Student: The target is a bacterial helix-turn-helix protein, with this sequence: MNNDLEILGDNIRIERAKRKLTQEQLAEMCGSMSGQHLGKIEKGEIDIRTTTLFAILRALDCDLKDLIDLRGEKNGKS

The starting antibody Fv, numbered sequentially along each chain, is: VH: QVQLVQSGAEVKKPGASVKVSCKAFGYTFTDYFIHWVRQAPGQGLEWVGWILPNLDITRYAQKFQGRVTMTRDTSISTAYMELSRLRSDDTAVYYCARTDWDEDDLSISWGQGTMVTVSS VL: DIQMTQSPSSVSASVGDRVTIACQASQYIDDNLNWYQQRPGKAPQLLIYAASNLASGVPSRFSGSGSGTDFTLTINSLQPEDFATYYCQQLLPIPYTFGGGTKLEIK

Backbone model:
Amino acid sequence: MNNDLEILGDNIRIERAKRKLTQEQLAEMCGSMSGQHLGKIEKGEIDIRTTTLFAILRALDCDLKDLIDLRGEKNGKS
Amino acid sequence: QVQLVQSGAEVKKPGASVKVSCKAFGYTFTDYFIHWVRQAPGQGLEWVGWILPNLDITRYAQKFQGRVTMTRDTSISTAYMELSRLRSDDTAVYYCARTDWDEDDLSISWGQGTMVTVSS
Amino acid sequence: DIQMTQSPSSVSASVGDRVTIACQASQYIDDNLNWYQQRPGKAPQLLIYAASNLASGVPSRFSGSGSGTDFTLTINSLQPEDFATYYCQQLLPIPYTFGGGTKLEIK
């Protein structure tokens, strides 16, 4: 089950953990999102909207390439 | 049971600074965001920023960047908002608010508000 | 910054009426919108979060709908305690801007 959503989700989890944010805290920084919903995103279970991705990038203060690089495929399992 | 108690009204001159406090009761202070929202007399609500106390992370509305500082003292469960280089259009009631996401439910607890008057 | 436009700015209505209040975002915000009620001299209170979810303790005569840029707060069968000012707020990008408010007055 390795797909782009799982790669994106794993990298979000890693960047969140680096910042010591809980799923609930990161979700709140992204808007009206629950920690449970962010947990599903991190597991690759949700096909997120682009605006959700942008909210996550703003909350983490990181670049898109930190979360996914489709040419160089990032596997962020910890 | 959750309660936010803010410091009393302030009267300031243009160019001064003000520091408003928000003391938290009835929950684990460090785990929840504190937002600051203001309201000029007879006007609408304006978001100023938030602080996440355990990590000392802040985000401010761009219009206040460089003039606002949000801090906290975790030992007394208190958040602070300091606004510098005050001008007359900073006259407003300043509210602190705690947001609590419990599963999929949101609740918000508000302080009583602090009137800051800036006049020459 | 995302601008939030509320309409109408005020409305007169009677107890028992149905009132709708609109809120429009200048950019797509999905469902990242809250509604608040504010009575004179009091802090705001949360009514609706994520566009359509009723906050705990809020009467079921309040409802929210919409997504994207266009949102509506509906109050069915107005009660005396509902005469207040109502604000929307977007929560997608900071600053979390509020609408200008809608004052609901007794006719």

Tutor: However plausible they seem, the structures and binding effects discussed here are predictions, not measurements.

Student: Might the heavy W101F/E103G variant be expected to bind the target more poorly?

Tutor: No, predicted binding is similar, so the starting design remains our template, the best design so far. In CDR-H3, heavy W101 rests against target E28 and S32, while the smaller phenylalanine keeps only S32. Heavy 103 just grazes target S34 and Q36 as either residue, and heavy D104 loses a hydrogen bond to target S34. The loop seems able to spare these contacts.

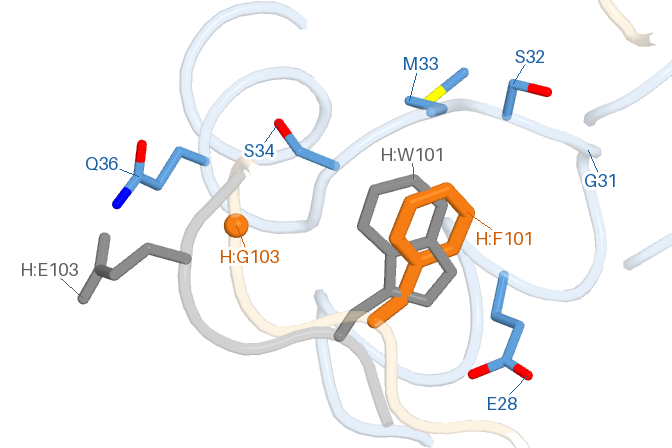
Heavy W101F/E103G near target E28, S32, S34 and Q36, with old side chains in gray, new ones in orange and target residues in blue. Here and below, any dashes link polar atoms that lie close in one sampled model; a bond that most other predictions lack is treated as absent in the text.

Student: Is heavy N54D with light N32Q bad news for binding?

Tutor: It is predicted to be neither good nor bad, and the template stays. In CDR-H2, heavy D54 forms a hydrogen bond to target Q25, which the asparagine hardly reaches. In CDR-L1, light Q32 does what the shorter amide does, lying against target S32 and bonding to its backbone. An added hydrogen bond need not improve a design.

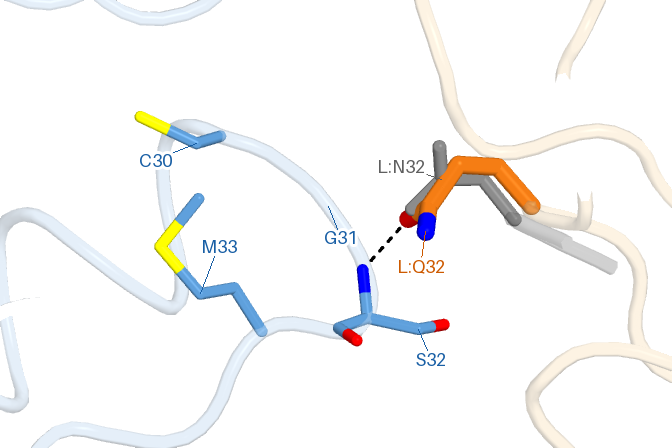
Light N32Q beside target C30, G31, S32 and M33.

Student: Describe how the variant with heavy W101H and light Y28Q binds compared with the template.

Tutor: It should bind about as well, so neither mutation is kept. Histidine preserves the tryptophan's packing against target E28 and S32. In CDR-L1, light Y28 bonds to target R49 and leans on T51, and glutamine does neither. Heavy D104 also loses its bond to target S34. New hydrogen bonds from light D30 to target T51 and light N32 to target S32 may compensate.

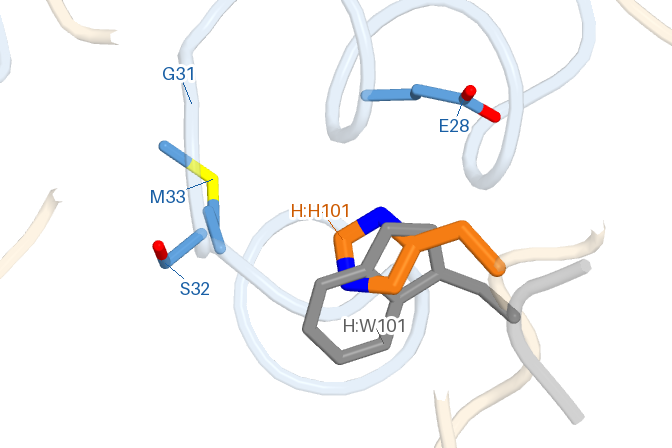
Heavy W101H beside target E28, G31, S32 and M33.

Student: Sort heavy D31Q/E103G into one of three bins: stronger binder, weaker binder, or no change.

Tutor: Stronger binder, by prediction, and it becomes the template. The contacts do not explain why. Heavy 31, in CDR-H1, only brushes target Q25 before and after, while heavy G103 stays marginally near target S34 and no longer reaches Q36. Shedding two acidic side chains might help near a helix bearing target E24 and E28, but neither mutation can be credited alone.

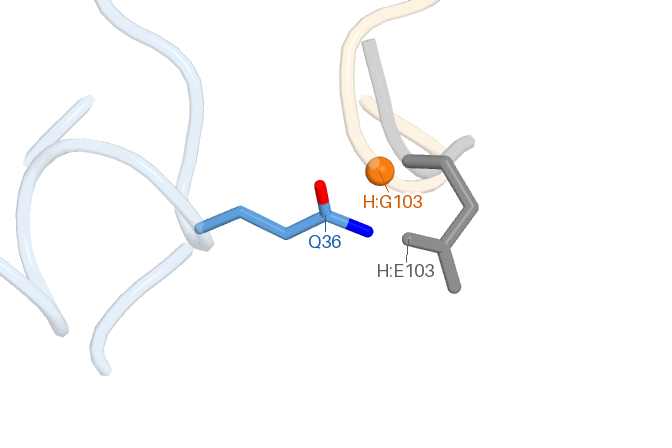
Heavy E103G near target Q36.

Student: Might heavy D100G with light P93I be expected to weaken binding?

Tutor: No, this variant should bind better, and both mutations join the template. In CDR-L3, light I93 packs against target R58, which proline scarcely meets. Arginine has a hydrocarbon stem that can suit a nonpolar neighbor. Heavy 100 has no stable contact either way, but heavy W101 trades its packing on target E28 for a bond to the M33 backbone, perhaps because glycine lets the loop adjust. Either mutation could be responsible.

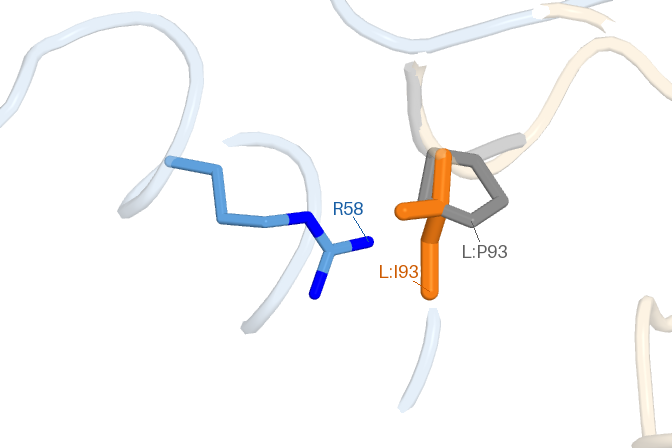
Light P93I beside target R58.

Student: Is heavy Y32H with light D30L bad news for binding?

Tutor: No, the prediction is good news, and this is the new template. Light L30 gives up the aspartate's salt bridge to target R49, but still lies against it and reaches T51 too, as light L92 now does. In CDR-H1, heavy H32 skims target E24, where tyrosine has no lasting contact. Heavy W101 loses its bond to target M33, but now packs against target E24 and bonds to it through its own backbone. With both chains changing, the source of the gain is unclear.

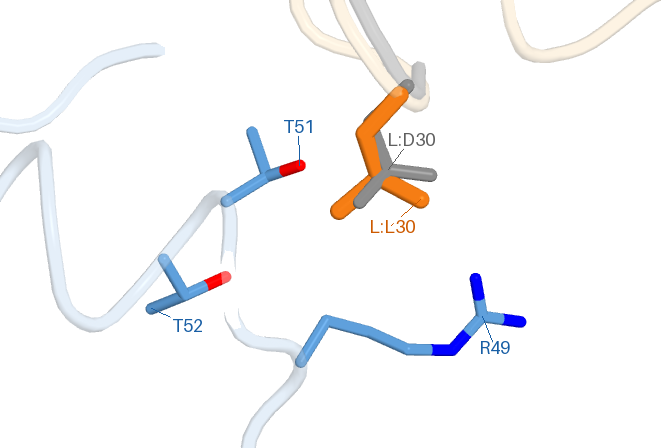
Light D30L beside target R49, T51 and T52.

Student: How does heavy Q31D/N54D bind compared with the template?

Tutor: It is predicted to bind more weakly and is set aside. In the current template, the backbone of heavy Q31 bonds to target Q25, and with aspartate that bond disappears. Heavy D54 gains its own bond to target Q25, while light Y28 slips off target T51. Since heavy N54D is tolerated in the earlier pairing, I suspect heavy D31 or the combined negative charge.

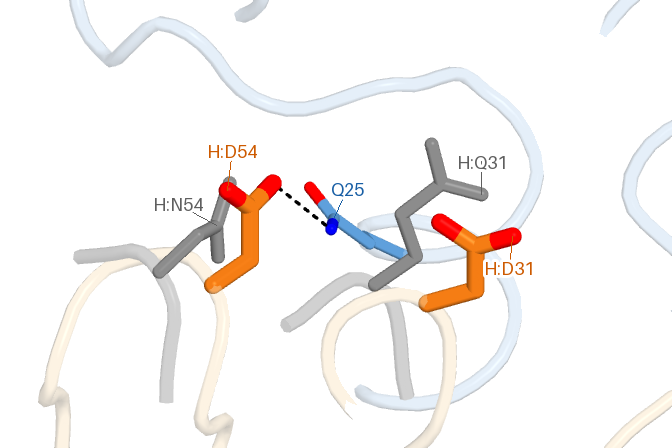
Heavy Q31D/N54D around target Q25.

Student: Which bin does heavy F33A belong in: stronger, weaker or unchanged?

Tutor: Weaker, by a large predicted margin, so the template stands. The ring of heavy F33, in CDR-H1, lies across Q25, E28 and M29 on a target helix. With alanine, the antibody cannot be placed reliably on the target, so there are no new contacts to describe. A methyl group presumably cannot replace that broad surface.

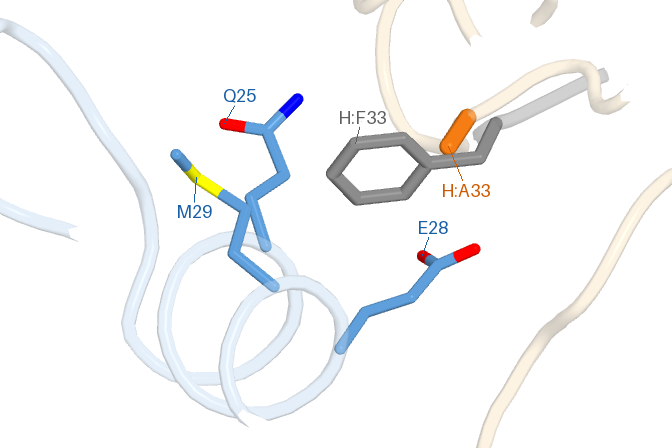
Heavy F33A with target Q25, E28 and M29.

Student: Might light Y96R be expected to bind more poorly?

Tutor: No, tighter binding is expected, and the mutation is carried forward. Light Y96, in CDR-L3, makes only glancing contact with target E28 and M29, whereas arginine hydrogen bonds to the backbone of both. They lie near the end of a helix, where exposed carbonyl oxygens suit a long, positively charged donor. That probably explains the gain, which comes even though light Y28 loses its packing on target T51.

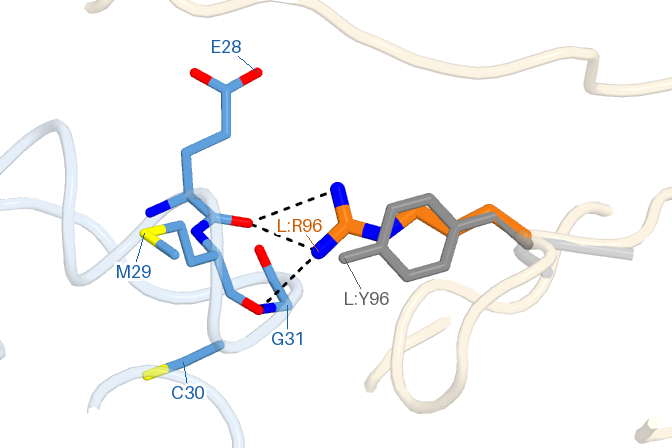
Light Y96R beside target E28, M29, C30 and G31.

Student: Does heavy T99R with light L91Y spell bad news for binding?

Tutor: Yes, predicted binding is far worse, and the template is unchanged. In CDR-H3, heavy T99 hydrogen bonds to target E28. Arginine merely rests against that glutamate and bonds to the backbone of target G31 and M33 instead. In CDR-L3, light Y91 extends the leucine's contact with target G31 to S32. Elsewhere, heavy L55 leaves target L21, heavy W101 swaps its backbone bond to target E24 for another hydrogen bond to it, light Y28 regains target T51, and light D31 bonds to target S32. Such widespread shifts suggest that the bulkier pair disturbs the fit.

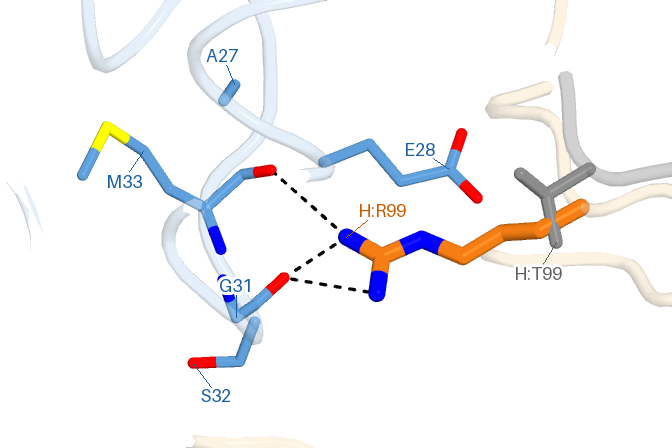
Heavy T99R among target E28, G31, S32 and M33.

Student: Describe the binding of light L33R/L91V relative to the template.

Tutor: It is computed to be weaker, so both leucines stay. Light V91 touches target S32 as well as G31, and heavy T99 gains packing against target E28. Light 33, in CDR-L1, hardly meets target S32 as either residue. These contacts do not account for the loss. That position usually points into the antibody's core, where a charge could unsettle the loop, but the valine may also contribute.

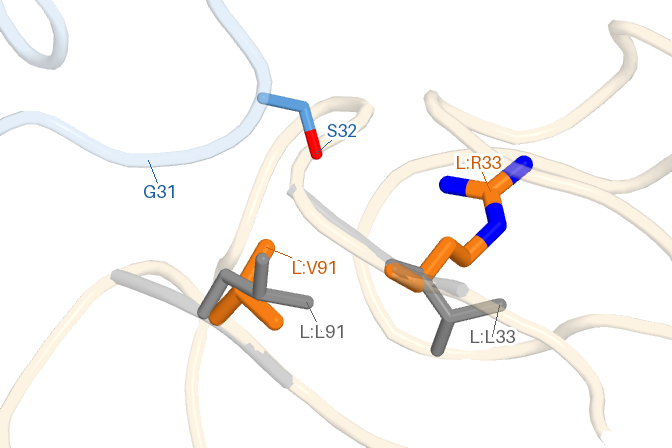
Light L33R/L91V near target G31 and S32.

Student: Sort heavy G100D/D104S: stronger, weaker or no change?

Tutor: No change is predicted, and the template holds. Heavy D100 loses the glycine's faint contact with target E24. Heavy S104 skirts target S34 and Q36, much as aspartate skirts Q36. Restoring heavy D100 at no evident cost hints that light P93I drives the earlier gain, though the serine could be masking a penalty.

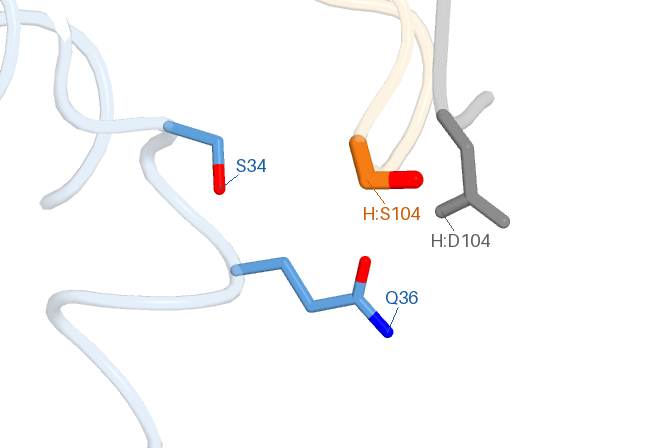
Heavy D104S near target S34 and Q36.

Student: Should we expect heavy L52V with light N34D to bind more poorly?

Tutor: Yes, poorer binding is expected, and neither is adopted. In CDR-H2, heavy V52 still sits against target Q25, but the hydrogen bond to that residue passes from the heavy Q31 backbone to heavy N54. In CDR-L1, light D34 turns a marginal contact with target S32 into a hydrogen bond, and heavy T99 packs against target E28. The shorter valine may fit less snugly, or burying the aspartate may cost more than its bond repays.

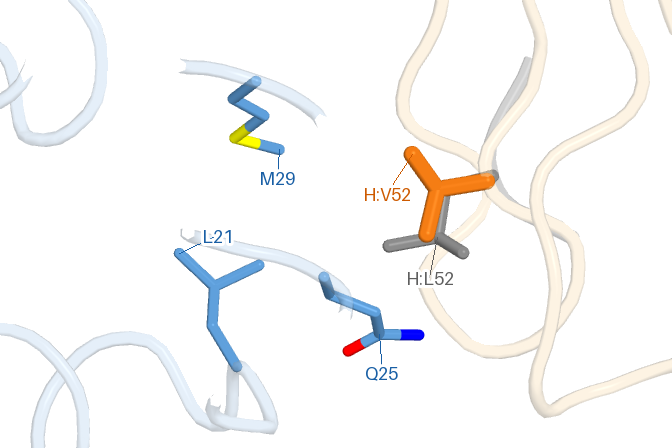
Heavy L52V beside target L21, Q25 and M29.

Student: Is heavy T99N/D104Y bad news for binding?

Tutor: Neither good nor bad, according to the prediction, so we keep the template. Heavy N99 retains the hydrogen bond to target E28 and adds packing, suggesting that another small polar residue can serve there. Heavy Y104 reaches much further than aspartate, lying against target Q36 and H37 and bonding to K40. Heavy W101, however, loses its backbone bond to target E24. The wider footprint brings no net benefit.

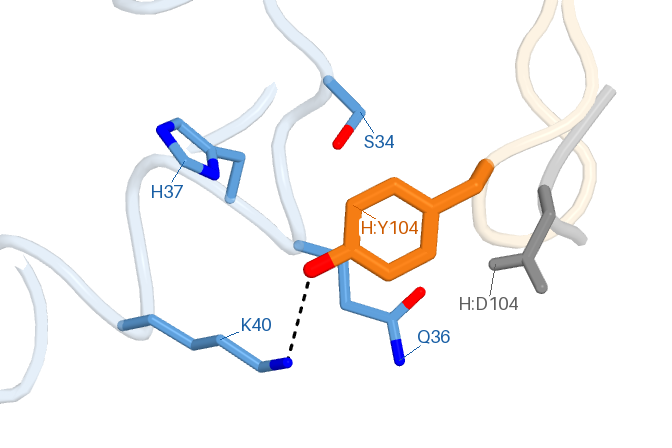
Heavy D104Y with target S34, Q36, H37 and K40.

Student: How does heavy L52S with light R96Q compare with the template?

Tutor: It is predicted to bind far more weakly and is dropped. Light Q96, shorter and uncharged, loses the arginine's hold on the backbone of target E28 and M29. Heavy S52 replaces packing on target Q25 with a hydrogen bond. Heavy N54 also bonds to that glutamine as heavy Q31 lets go, and heavy W101 bonds to the target M33 backbone. Losing the arginine probably matters, given its benefit alone, but losing the leucine may add to the damage.

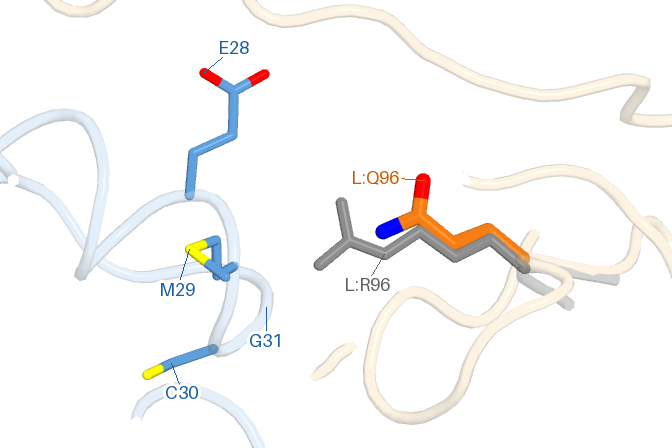
Light R96Q with target E28, M29, C30 and G31.

Student: Is heavy W50F with light L91H a stronger binder, a weaker one, or no different?

Tutor: A much weaker one in the predictions, so the template remains. In CDR-H2, heavy W50 presses against target M29, which phenylalanine can hardly reach. Light H91 keeps target G31 and adds packing and hydrogen bonds at S32. Heavy W101 and light N32 also gain contacts with that serine, as heavy T99 does with target E28. Uncovering the methionine may outweigh all this. However, every variant replacing light L91 fares worse, always with a partner mutation, so the blame cannot be separated.

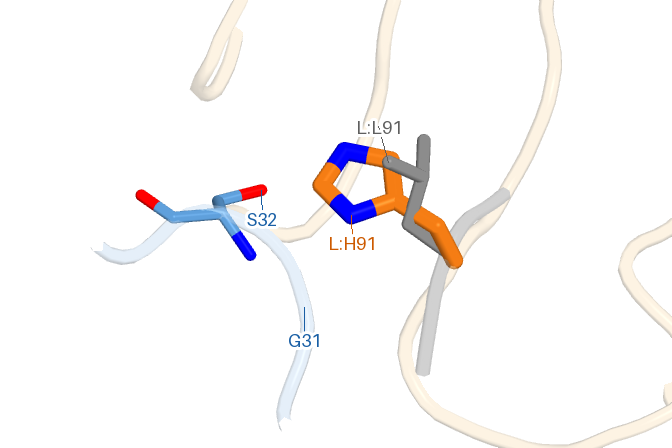
Light L91H beside target G31 and S32.

Student: Might light L30D be expected to bind more poorly?

Tutor: No, binding should be similar, and leucine stays. Aspartate keeps the packing against target R49 and T51 and restores the salt bridge to R49, while heavy T99 gains packing on target E28. Either chemistry seems acceptable here. This points toward heavy Y32H in the earlier paired gain, although the template has since changed.

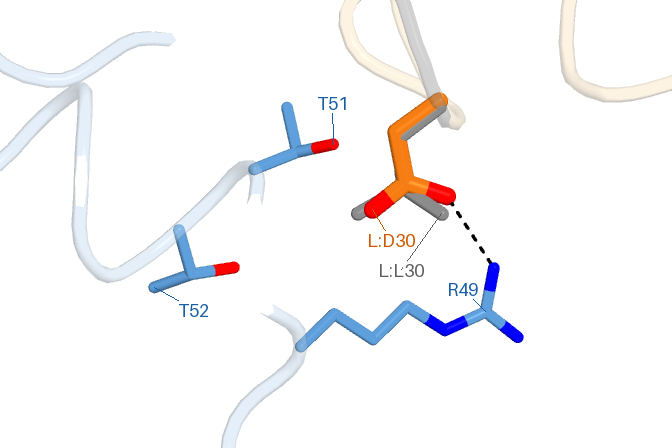
Light L30D beside target R49, T51 and T52.

Student: Is heavy F33I with light L92I bad news for binding?

Tutor: Yes, weaker binding is predicted, and the pair is not kept. Heavy I33 holds target E28 but loses the ring's contacts with Q25 and M29, while heavy N54 picks up a bond to target Q25. In CDR-L3, light I92 meets target T51 as leucine does. The missing ring is the likelier cause, in line with heavy F33A.

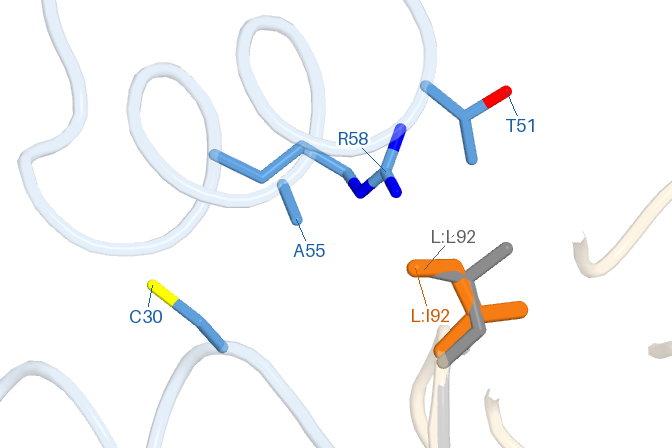
Light L92I with target C30, T51, A55 and R58.

Student: Which design ranks highest overall?

Tutor: The one carrying heavy D31Q/Y32H/D100G/E103G and light D30L/P93I/Y96R, which is predicted to bind far better than the start, with a confidently modelled interface. Its sequence is: VH: QVQLVQSGAEVKKPGASVKVSCKAFGYTFTQHFIHWVRQAPGQGLEWVGWILPNLDITRYAQKFQGRVTMTRDTSISTAYMELSRLRSDDTAVYYCARTGWDGDDLSISWGQGTMVTVSS VL: DIQMTQSPSSVSASVGDRVTIACQASQYILDNLNWYQQRPGKAPQLLIYAASNLASGVPSRFSGSGSGTDFTLTINSLQPEDFATYYCQQLLIIPRTFGGGTKLEIK

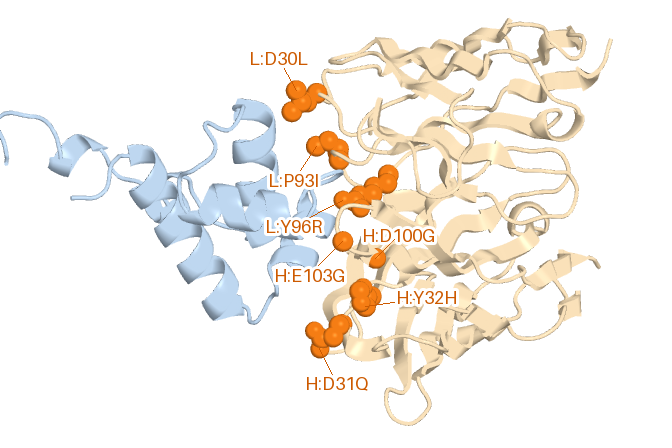
The whole final complex, with the target in pale blue, the binder in pale orange and side chains that differ from the start as orange spheres.

Student: What does this target want from a binder?

Tutor: The predictions favor covering the target helix at Q25, E28 and M29 with large nonpolar side chains while satisfying its polar groups. The clearest cases are an aromatic ring at heavy 33 and an arginine at light 96 that reaches the target backbone. Paired mutations give less direct support to heavy W50 on target M29, heavy L52 on target Q25, light L91 on target G31, and a small polar residue at heavy 99 bonding to target E28.

Around that center, they favor light I93 against target R58, along with the combination of heavy Q31, H32 and G103. Light 30 accepts leucine or aspartate, and heavy 101 and 104 appear tolerant of the replacements tried.

They argue against shrinking the central nonpolar residues, crowding heavy 99 and light 91 together, or placing acids at both heavy 31 and 54. Extra hydrogen bonds to target Q25 or S32 are no assurance of better predicted binding, especially when central packing is lost.